# Nanobody design against a DUF1659 domain-containing protein

The target, a DUF1659 domain-containing protein from Bacillota: MKTVEKVKLKVSFTINDGEKNVNKSKTYSSINSSASDENLKKAGDAVLTLIEGNNKNVYRIEEAILD

The starting nanobody, numbered sequentially along its chain: QVQLQESGGGLVQPGGSLRLSCAASGSTSSIYFMGWYRQAPGKQRELVAAINTGGLILYADSVKGRFTISRDNAKNTVYLQMNSLKPEDTAVYYCTAVGKNGKTAYWGQGTQVTVSS

Folding the sequences together gives this model.
């Protein structure tokens, strides 16, 4: 059993600056630890919609106490 | 179609406060996500804060504890209360919205925020 204490939303993407592909990511802390995966995925997709790029992914990052 | 109108930018001294407003009009029932991006000269555009219809709130780490986003659903308006402003907060602040289909993005015209003594 685990007790989730912190949740972060991470998004990753690749941009092409006309010469090469560059991998980027952004992480957002201060997420309510009770946030569902569905809500986080939708929020990450919304963030990624505002970003020009490809190879887009959304991650849930958890820090949890193992009981 | 969604139109976004920002207001509330300006010049303020370090340590001061400003409140930005963004009123959405048009097909506002289609909006899932609203928020604020900023772009300083010579820097990439970055997300400052956003709120979705389910009440999930995101903040950039650089503004957490100083900025507060809120939404008035009846007015289809989001607000950004900016406290303890620093020179590095100087940027053009853009209101943004993303539709429920996850593919349509809307942008405001931008409002200048300048933090300088």
């Amino acid at each position: 059993m685990k007790t989730v204490e912190k949740v972060k939303l991470k998004v990753s993407f690749t941009i092409n600056d006309g010469e090469k592909n560059v991998n980027k990511s952004k992480t957002y802390s201060s997420i309510n630890s009770s946030a569902s995966d569905e809500n986080l995925k939708k929020a990450g997709d919304a963030v990624l919609t505002l970003i020009e790029g490809n190879n887009k992914n959304v991650y849930r990052i958890e820090e949890a106490i193992l009981d | 179609q969604v139109q976004l109108q920002e207001s509330g930018g300006g010049l303020v001294q370090p340590g001061g406060s400003l409140r930005l407003s963004c009123a959405a009009s048009g097909s506002t029932s289609s909006i899932y996500f609203m928020g604020w991006y900023r772009q300083a000269p010579g820097k990439q555009r970055e997300l400052v804060a956003a709120i979705n219809t389910g009440g999930l709130i995101l903040y950039a780490d650089s503004v957490k504890g100083r900025f507060t986003i809120s939404r008035d659903n009846a007015k289809n308006t989001v607000y950004l209360q900016m406290n303890s402003l620093k020179p590095e907060d100087t940027a053009v602040y853009y209101c943004t919205a993303v539709g429920k289909n996850g593919k349509t993005a809307y942008w405001g015209q931008g409002t200048q925020v300048t933090v300088s003594s």

All structures and outcomes here are computed predictions, and none has been tested experimentally.

## F33L, G54K, G102L and A105S

The predicted verdict on these four replacements is improved binding. In the binder's CDR3, L102 keeps glycine's backbone hydrogen bond to target T49 and adds a side chain against helix residues K42 and A46. In CDR2, K54 reaches target N39, where glycine had no steady contact. In CDR1, L33 keeps target A46 but lets go of V47, while S105 remains peripheral.

Elsewhere, binder Y59 gains a backbone hydrogen bond to target S29, and binder K64 loses its bond to S30. Filling out two glycine positions may help, though no replacement can take sole credit. This variant becomes the incumbent.

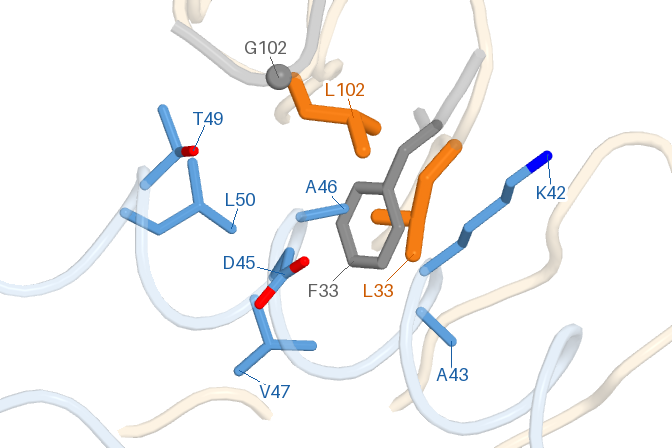
F33L and G102L near target K42, A46, V47 and T49, with old side chains gray, new ones orange and target residues blue. These views use one predicted model apiece and draw its polar contacts as dashes; some don't hold up in repeat predictions, and the text doesn't count them.

## K54E

If we introduce K54E, the model predicts steady binding. Glutamate keeps lysine's contact with target N39 and adds a hydrogen bond. Since either charge works beside this neutral amide, charge seems to matter little here. The incumbent keeps K54.

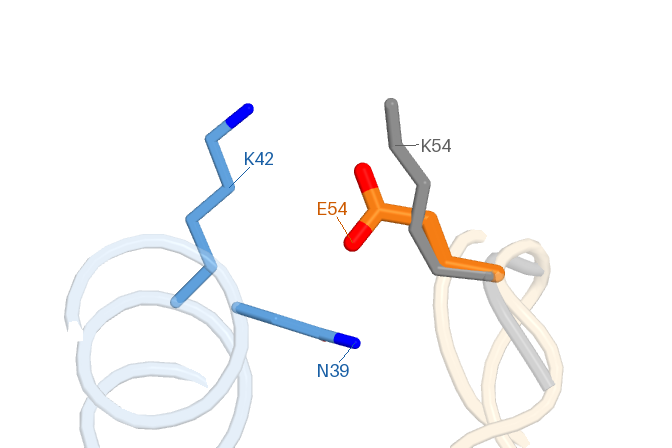
K54E with target N39 and K42.

## K54L, L56E, L58Y and V98I

Compared with the incumbent, this set produces looser predicted binding. Binder L54 only grazes target N39. E56 hydrogen-bonds to N39 but gives up leucine's contact with target L40, and binder N52 loses its own bond to N39. Y58 trades target Y28 for L40 and A43, while I98 loses target T49. The lost nonpolar contact at 56 is one possible cost among several.

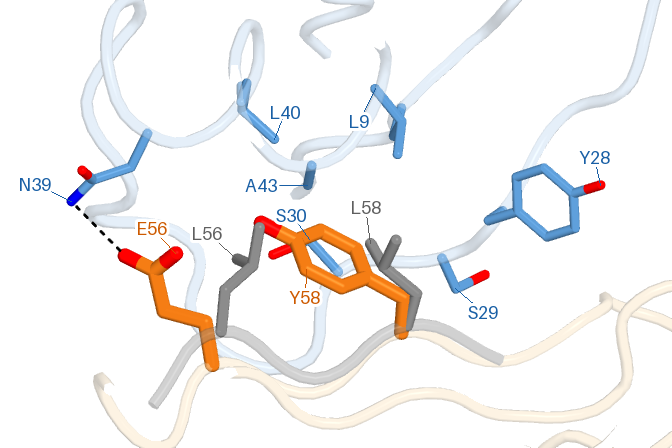
L58Y and L56E with target L9, Y28, N39, L40 and A43.

## L58F, Y59W, L102T and S105N

The computed verdict on these replacements is reduced binding. Binder F58 keeps target L9 and Y28 but swaps S30 for V47. W59 retains the backbone bond to target S29 while leaving I31. T102 loses the backbone bond to target T49, although N105 forms a new bond to that residue. The new contacts apparently fail to repay the lost ones.

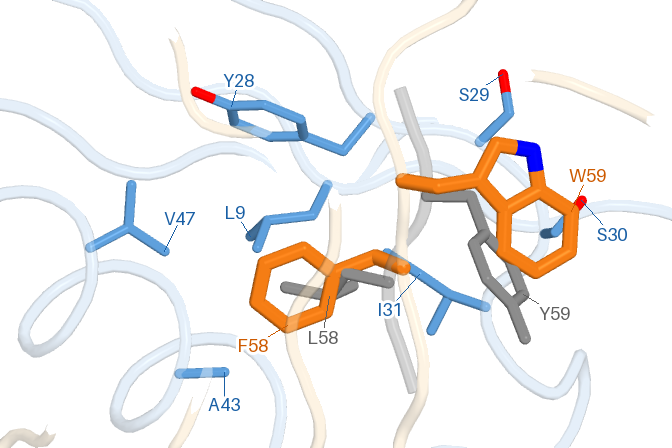
L58F and Y59W with target L9, Y28, S29, I31 and V47.

## L56W

If we introduce L56W, we see much looser binding in the prediction. Tryptophan keeps leucine's contacts with target N39 and L40 and also reaches A35 and A43. Its neighbors pay for this: binder N52 and K54 lose target N39, and binder Y59 loses target I31. The large ring probably pushes the rest of CDR2 out of place.

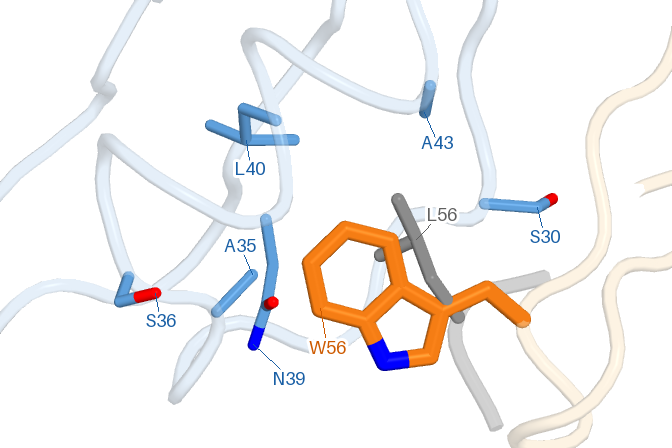
L56W with target A35, N39, L40 and A43.

## L58Y, Y59T, T96Y and S105H

Against the incumbent, this variant gives far weaker predicted binding. The model cannot place it reliably, so only the old contacts can guide us. Binder L58 and Y59 lie along target Y28 to I31, and T96 meets target L50, which S105 just brushes. Larger rings at 58 and 96 might crowd these sites.

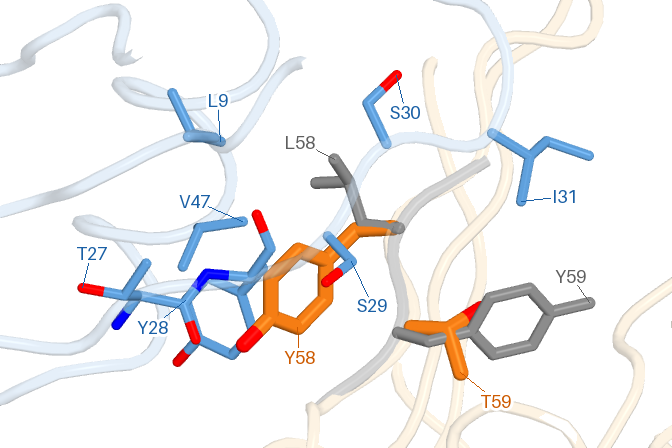
L58Y and Y59T, laid onto the earlier design's pose, with target L9, Y28, S29 and I31.

## L56W, L58M, T96V and S105D

The modelled verdict here is sharply reduced binding. Binder W56 keeps target L40 but leaves N39, and binder N52 again loses its hydrogen bond. M58 exchanges target S30 for V47, V96 keeps target L50, and D105 settles against target T49 and L50. L56W is very costly alone, and its companions do not rescue it.

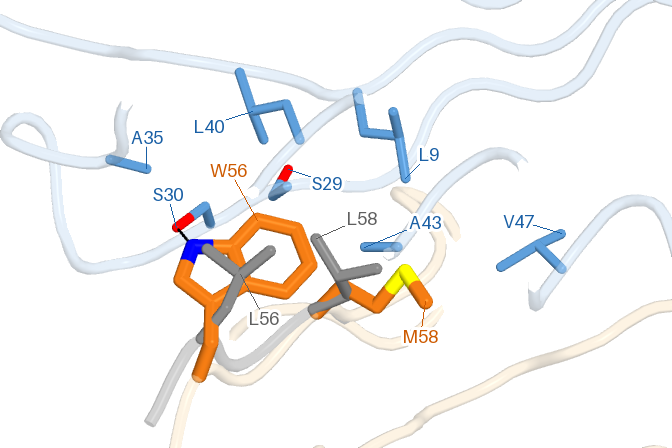
L56W and L58M with target L9, S30, A35, L40 and V47.

## Y32A, L58P, L102V and T104P

With these four replacements, we should expect much looser binding. No dependable bound arrangement emerges. Alanine removes the binder's Y32 ring from target K42 and A46, along with its hydrogen bond to A43, and valine shortens L102 beside the same helix. Prolines at 58 and 104 may also distort the binder's backbone, but the effects cannot be separated.

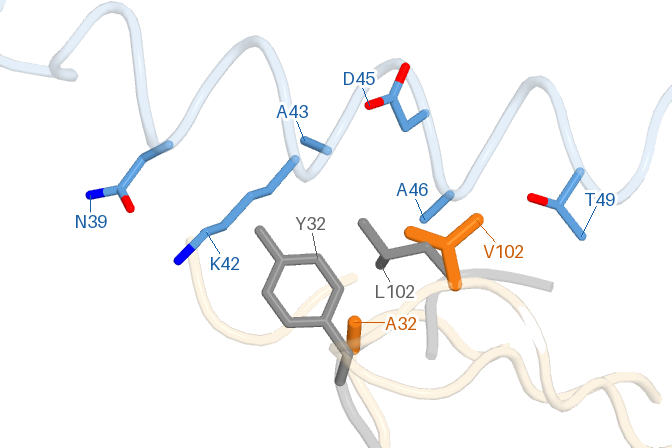
L102V and Y32A with target K42, A43, A46 and T49.

## K54G, L102N, K103G and S105P

Relative to the incumbent, this set yields looser computed binding. Binder G54 no longer holds target N39. Polar N102 only skims the helix, losing leucine's packing against target K42 and A46 and the backbone bond to T49. G103 stays marginal, and P105 gains target L50. The result fits a useful role for K54 and L102, without isolating either.

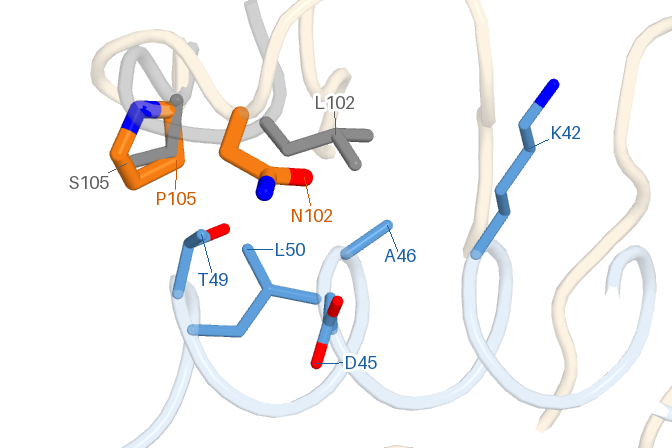
L102N and S105P with target K42, A46, T49 and L50.

## T104Y

The predicted verdict on T104Y is unchanged binding. Threonine and tyrosine both make only a glancing contact with target T49, so the added ring seems to find little to grip. The incumbent keeps T104.

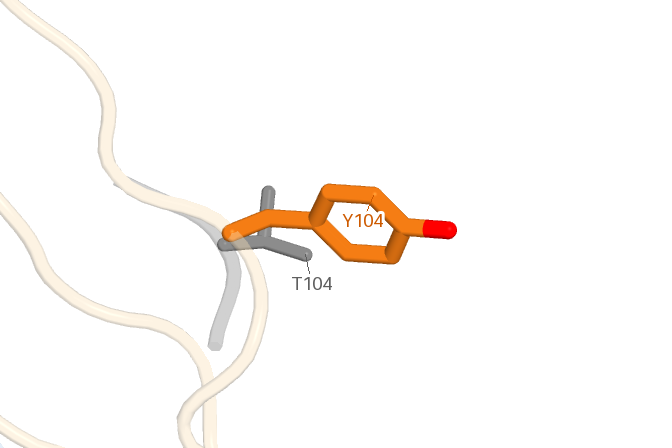
T104Y, with no target residue close enough to be drawn.

## V98L

If we introduce V98L, the model gives much looser binding. Binder V98 nestles among target A46, T49 and L50, whereas the leucine variant has no trustworthy placement. Both side chains are hydrophobic, so shape is the likely problem: leucine is longer and branches farther from the backbone, which may not suit a close fit against the helix.

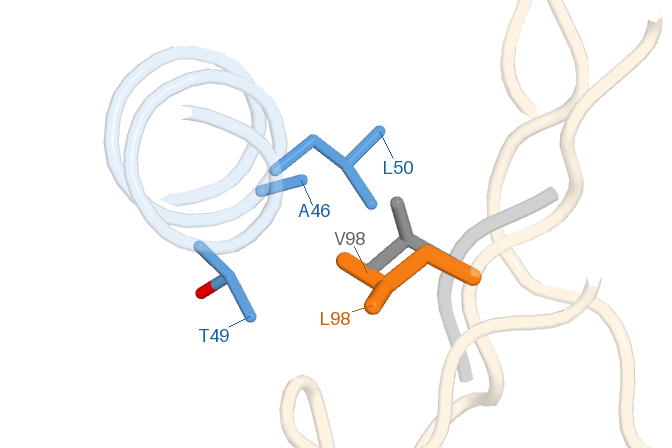
V98L with target A46, T49 and L50.

## L58S

L58S, compared with the incumbent, produces far looser predicted binding. Leucine in the binder covers target strand residues L9, Y28 and S30, and with serine the model finds no convincing complex. A small polar side chain presumably leaves this largely nonpolar patch unfilled.

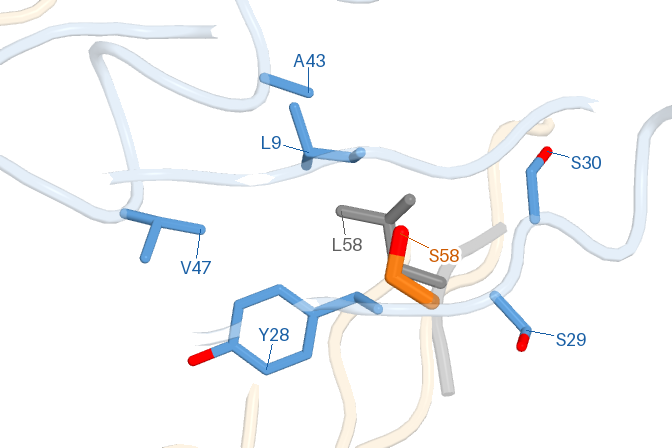
L58S with target L9, Y28 and S30.

## Y32I

The computed verdict on Y32I is essentially unchanged binding. Isoleucine keeps target A46 but gives up K42 and the hydrogen bond to A43's backbone, while binder L102 shifts from target K42 to D45. That bond looks dispensable, and nonpolar cover over A46 may be enough. The incumbent keeps Y32.

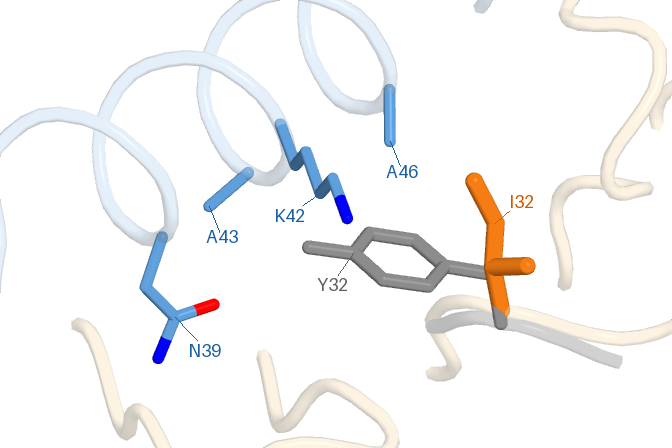
Y32I with target K42, A43 and A46.

## L58G, Y59E, K103Y and S105A

If we make these replacements, predicted binding loosens greatly. The model cannot settle on how the variant docks. Binder K103 and S105 have little contact to lose, but Y59E removes a ring from target I31, and L58G strips the side chain covering target L9 and Y28. Given L58S, glycine at 58 is a strong suspect.

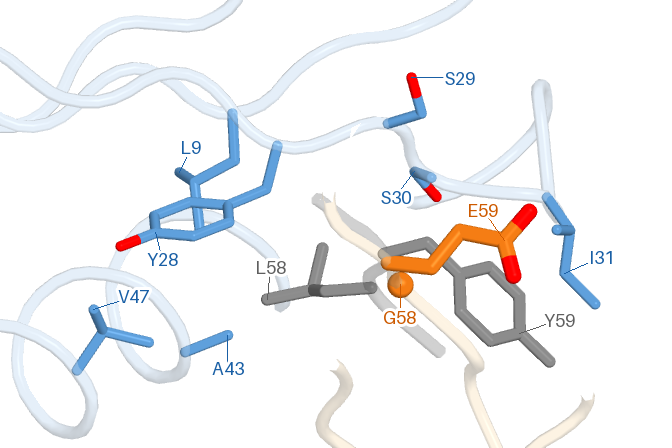
L58G and Y59E, laid onto the earlier design's pose, with target L9, Y28, S29 and I31.

## L58Y

On its own, L58Y produces much looser modelled binding than the incumbent. Its placement is too uncertain to read new contacts. Tyrosine may be too bulky or rigid for leucine's site by target L9, Y28 and S30. It does dock alongside K54L, L56E and V98I, so its fit may depend on its neighbors, though that variant also falls short.

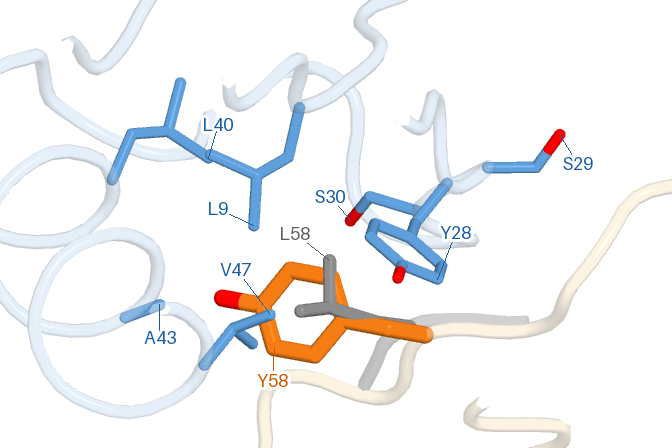
L58Y with target L9, Y28 and S30.

## N52I, L56N, L58S and Y59W

The predicted verdict on this CDR2 set is greatly reduced binding. No reliable complex is found. Isoleucine cannot make binder N52's side-chain hydrogen bond to target N39, N56 puts a polar group beside target L40, and W59 enlarges the ring by target I31. L58S alone, however, could account for the drop.

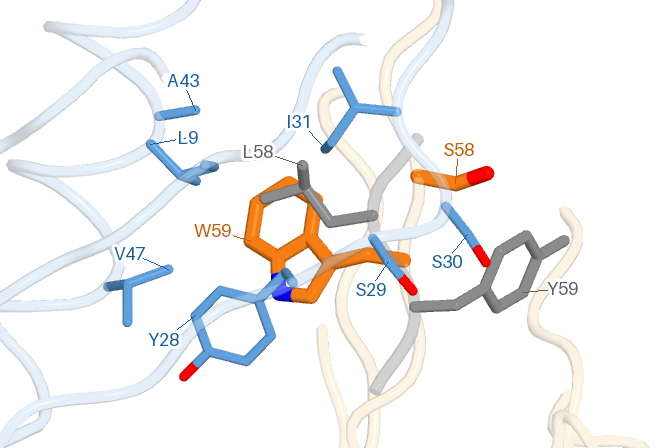
Y59W and L58S with target L9, Y28, S29 and I31.

## Y59F

If we introduce Y59F, we can expect steady binding. Phenylalanine preserves both the backbone hydrogen bond to target S29 and the contact with target I31, suggesting that tyrosine's hydroxyl contributes little. The incumbent keeps Y59.

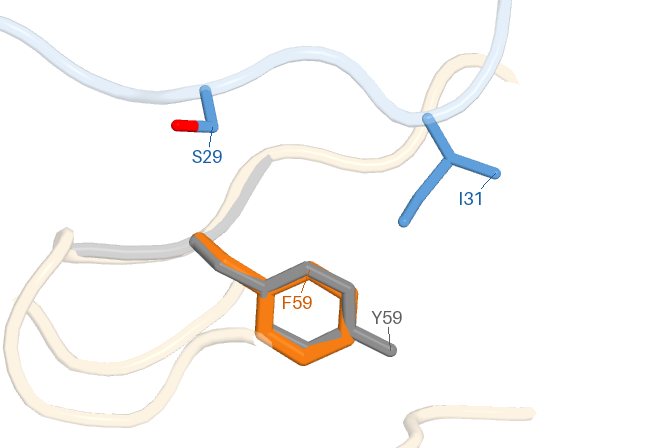
Y59F with target S29 and I31.

## I57E

Compared with the incumbent, I57E produces tighter predicted binding. Both isoleucine and glutamate at this CDR2 position rest against target I31 and pair with its backbone. Binder Y32 gains target A43, but it also does so with T104Y and Y59F, to no benefit. The contacts therefore do not explain the gain. This variant becomes the incumbent.

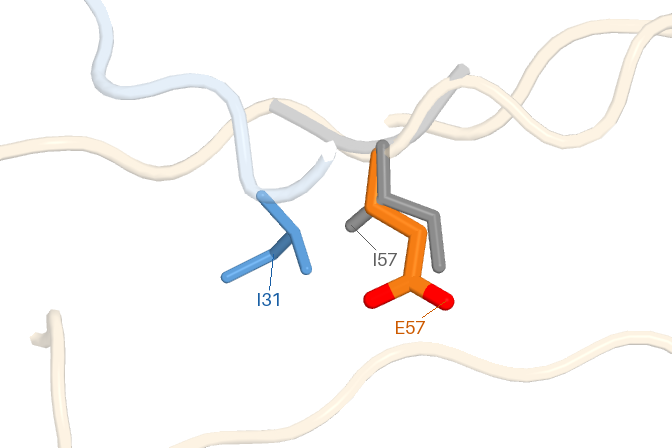
I57E with target I31.

## Y32E, L56N, Y59Q and V98L

The modelled verdict on this set is severely reduced binding. The variant cannot be positioned with confidence. Binder residues 32, 56 and 59 all become more polar where they cover target A46, L40 and I31, respectively. V98L is also present and is very damaging alone, so we learn little about the other three.

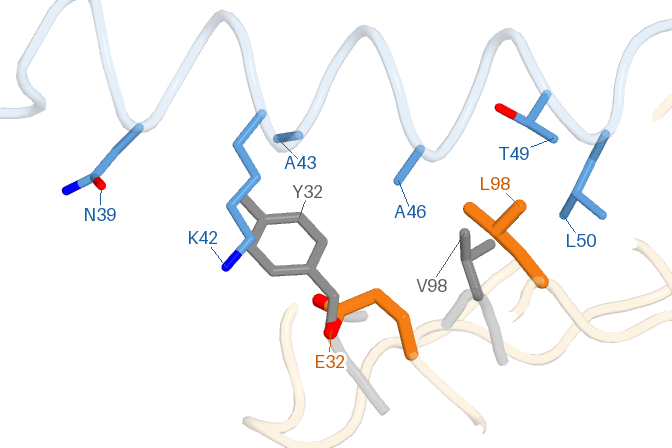
V98L and Y32E with target K42, A43, A46, T49 and L50.

## What the target wants from a binder

The best design carries F33L, G54K, I57E, G102L and A105S: QVQLQESGGGLVQPGGSLRLSCAASGSTSSIYLMGWYRQAPGKQRELVAAINTKGLELYADSVKGRFTISRDNAKNTVYLQMNSLKPEDTAVYYCTAVGKNLKTSYWGQGTQVTVSS

It is predicted to bind far better than the start, with moderate confidence in the modelled interface.

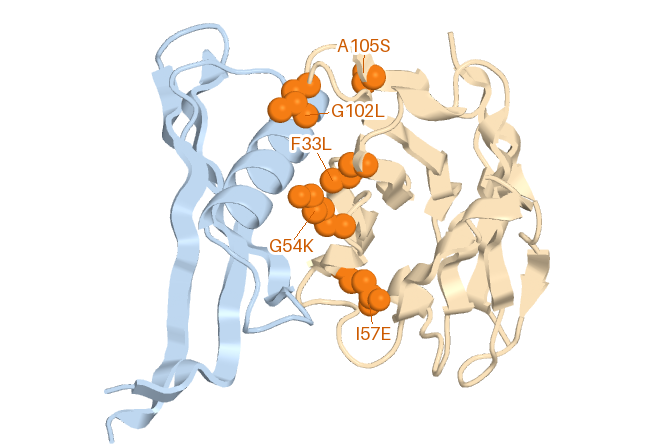
The final complex, with the target pale blue, the binder pale orange and side chains that differ from the start as orange spheres.

Along the target's Y28 to I31 stretch, the predictions favor backbone pairing from binder positions 57 and 59, with leucine at 58 covering target L9 and Y28. Glutamate beats isoleucine at 57, and either tyrosine or phenylalanine serves at 59. Nearby, binder D61 forms a salt bridge with target K8, whose importance is untested.

Around target N39 and L40, they favor leucine at binder 56, with room for N52's hydrogen bond and either lysine or glutamate at 54. Farther along the helix, target A46, T49 and L50 suit mostly nonpolar partners: valine at binder 98, tyrosine or isoleucine at 32, and leucines at 33 and 102, though those two are never tested singly. Binder Y37, T96 and W107 surround target L50.

The predictions argue most clearly against tryptophan at binder 56, serine or tyrosine at 58, and leucine at 98. At these positions, a well-fitting aliphatic side chain appears to matter more than extra bulk.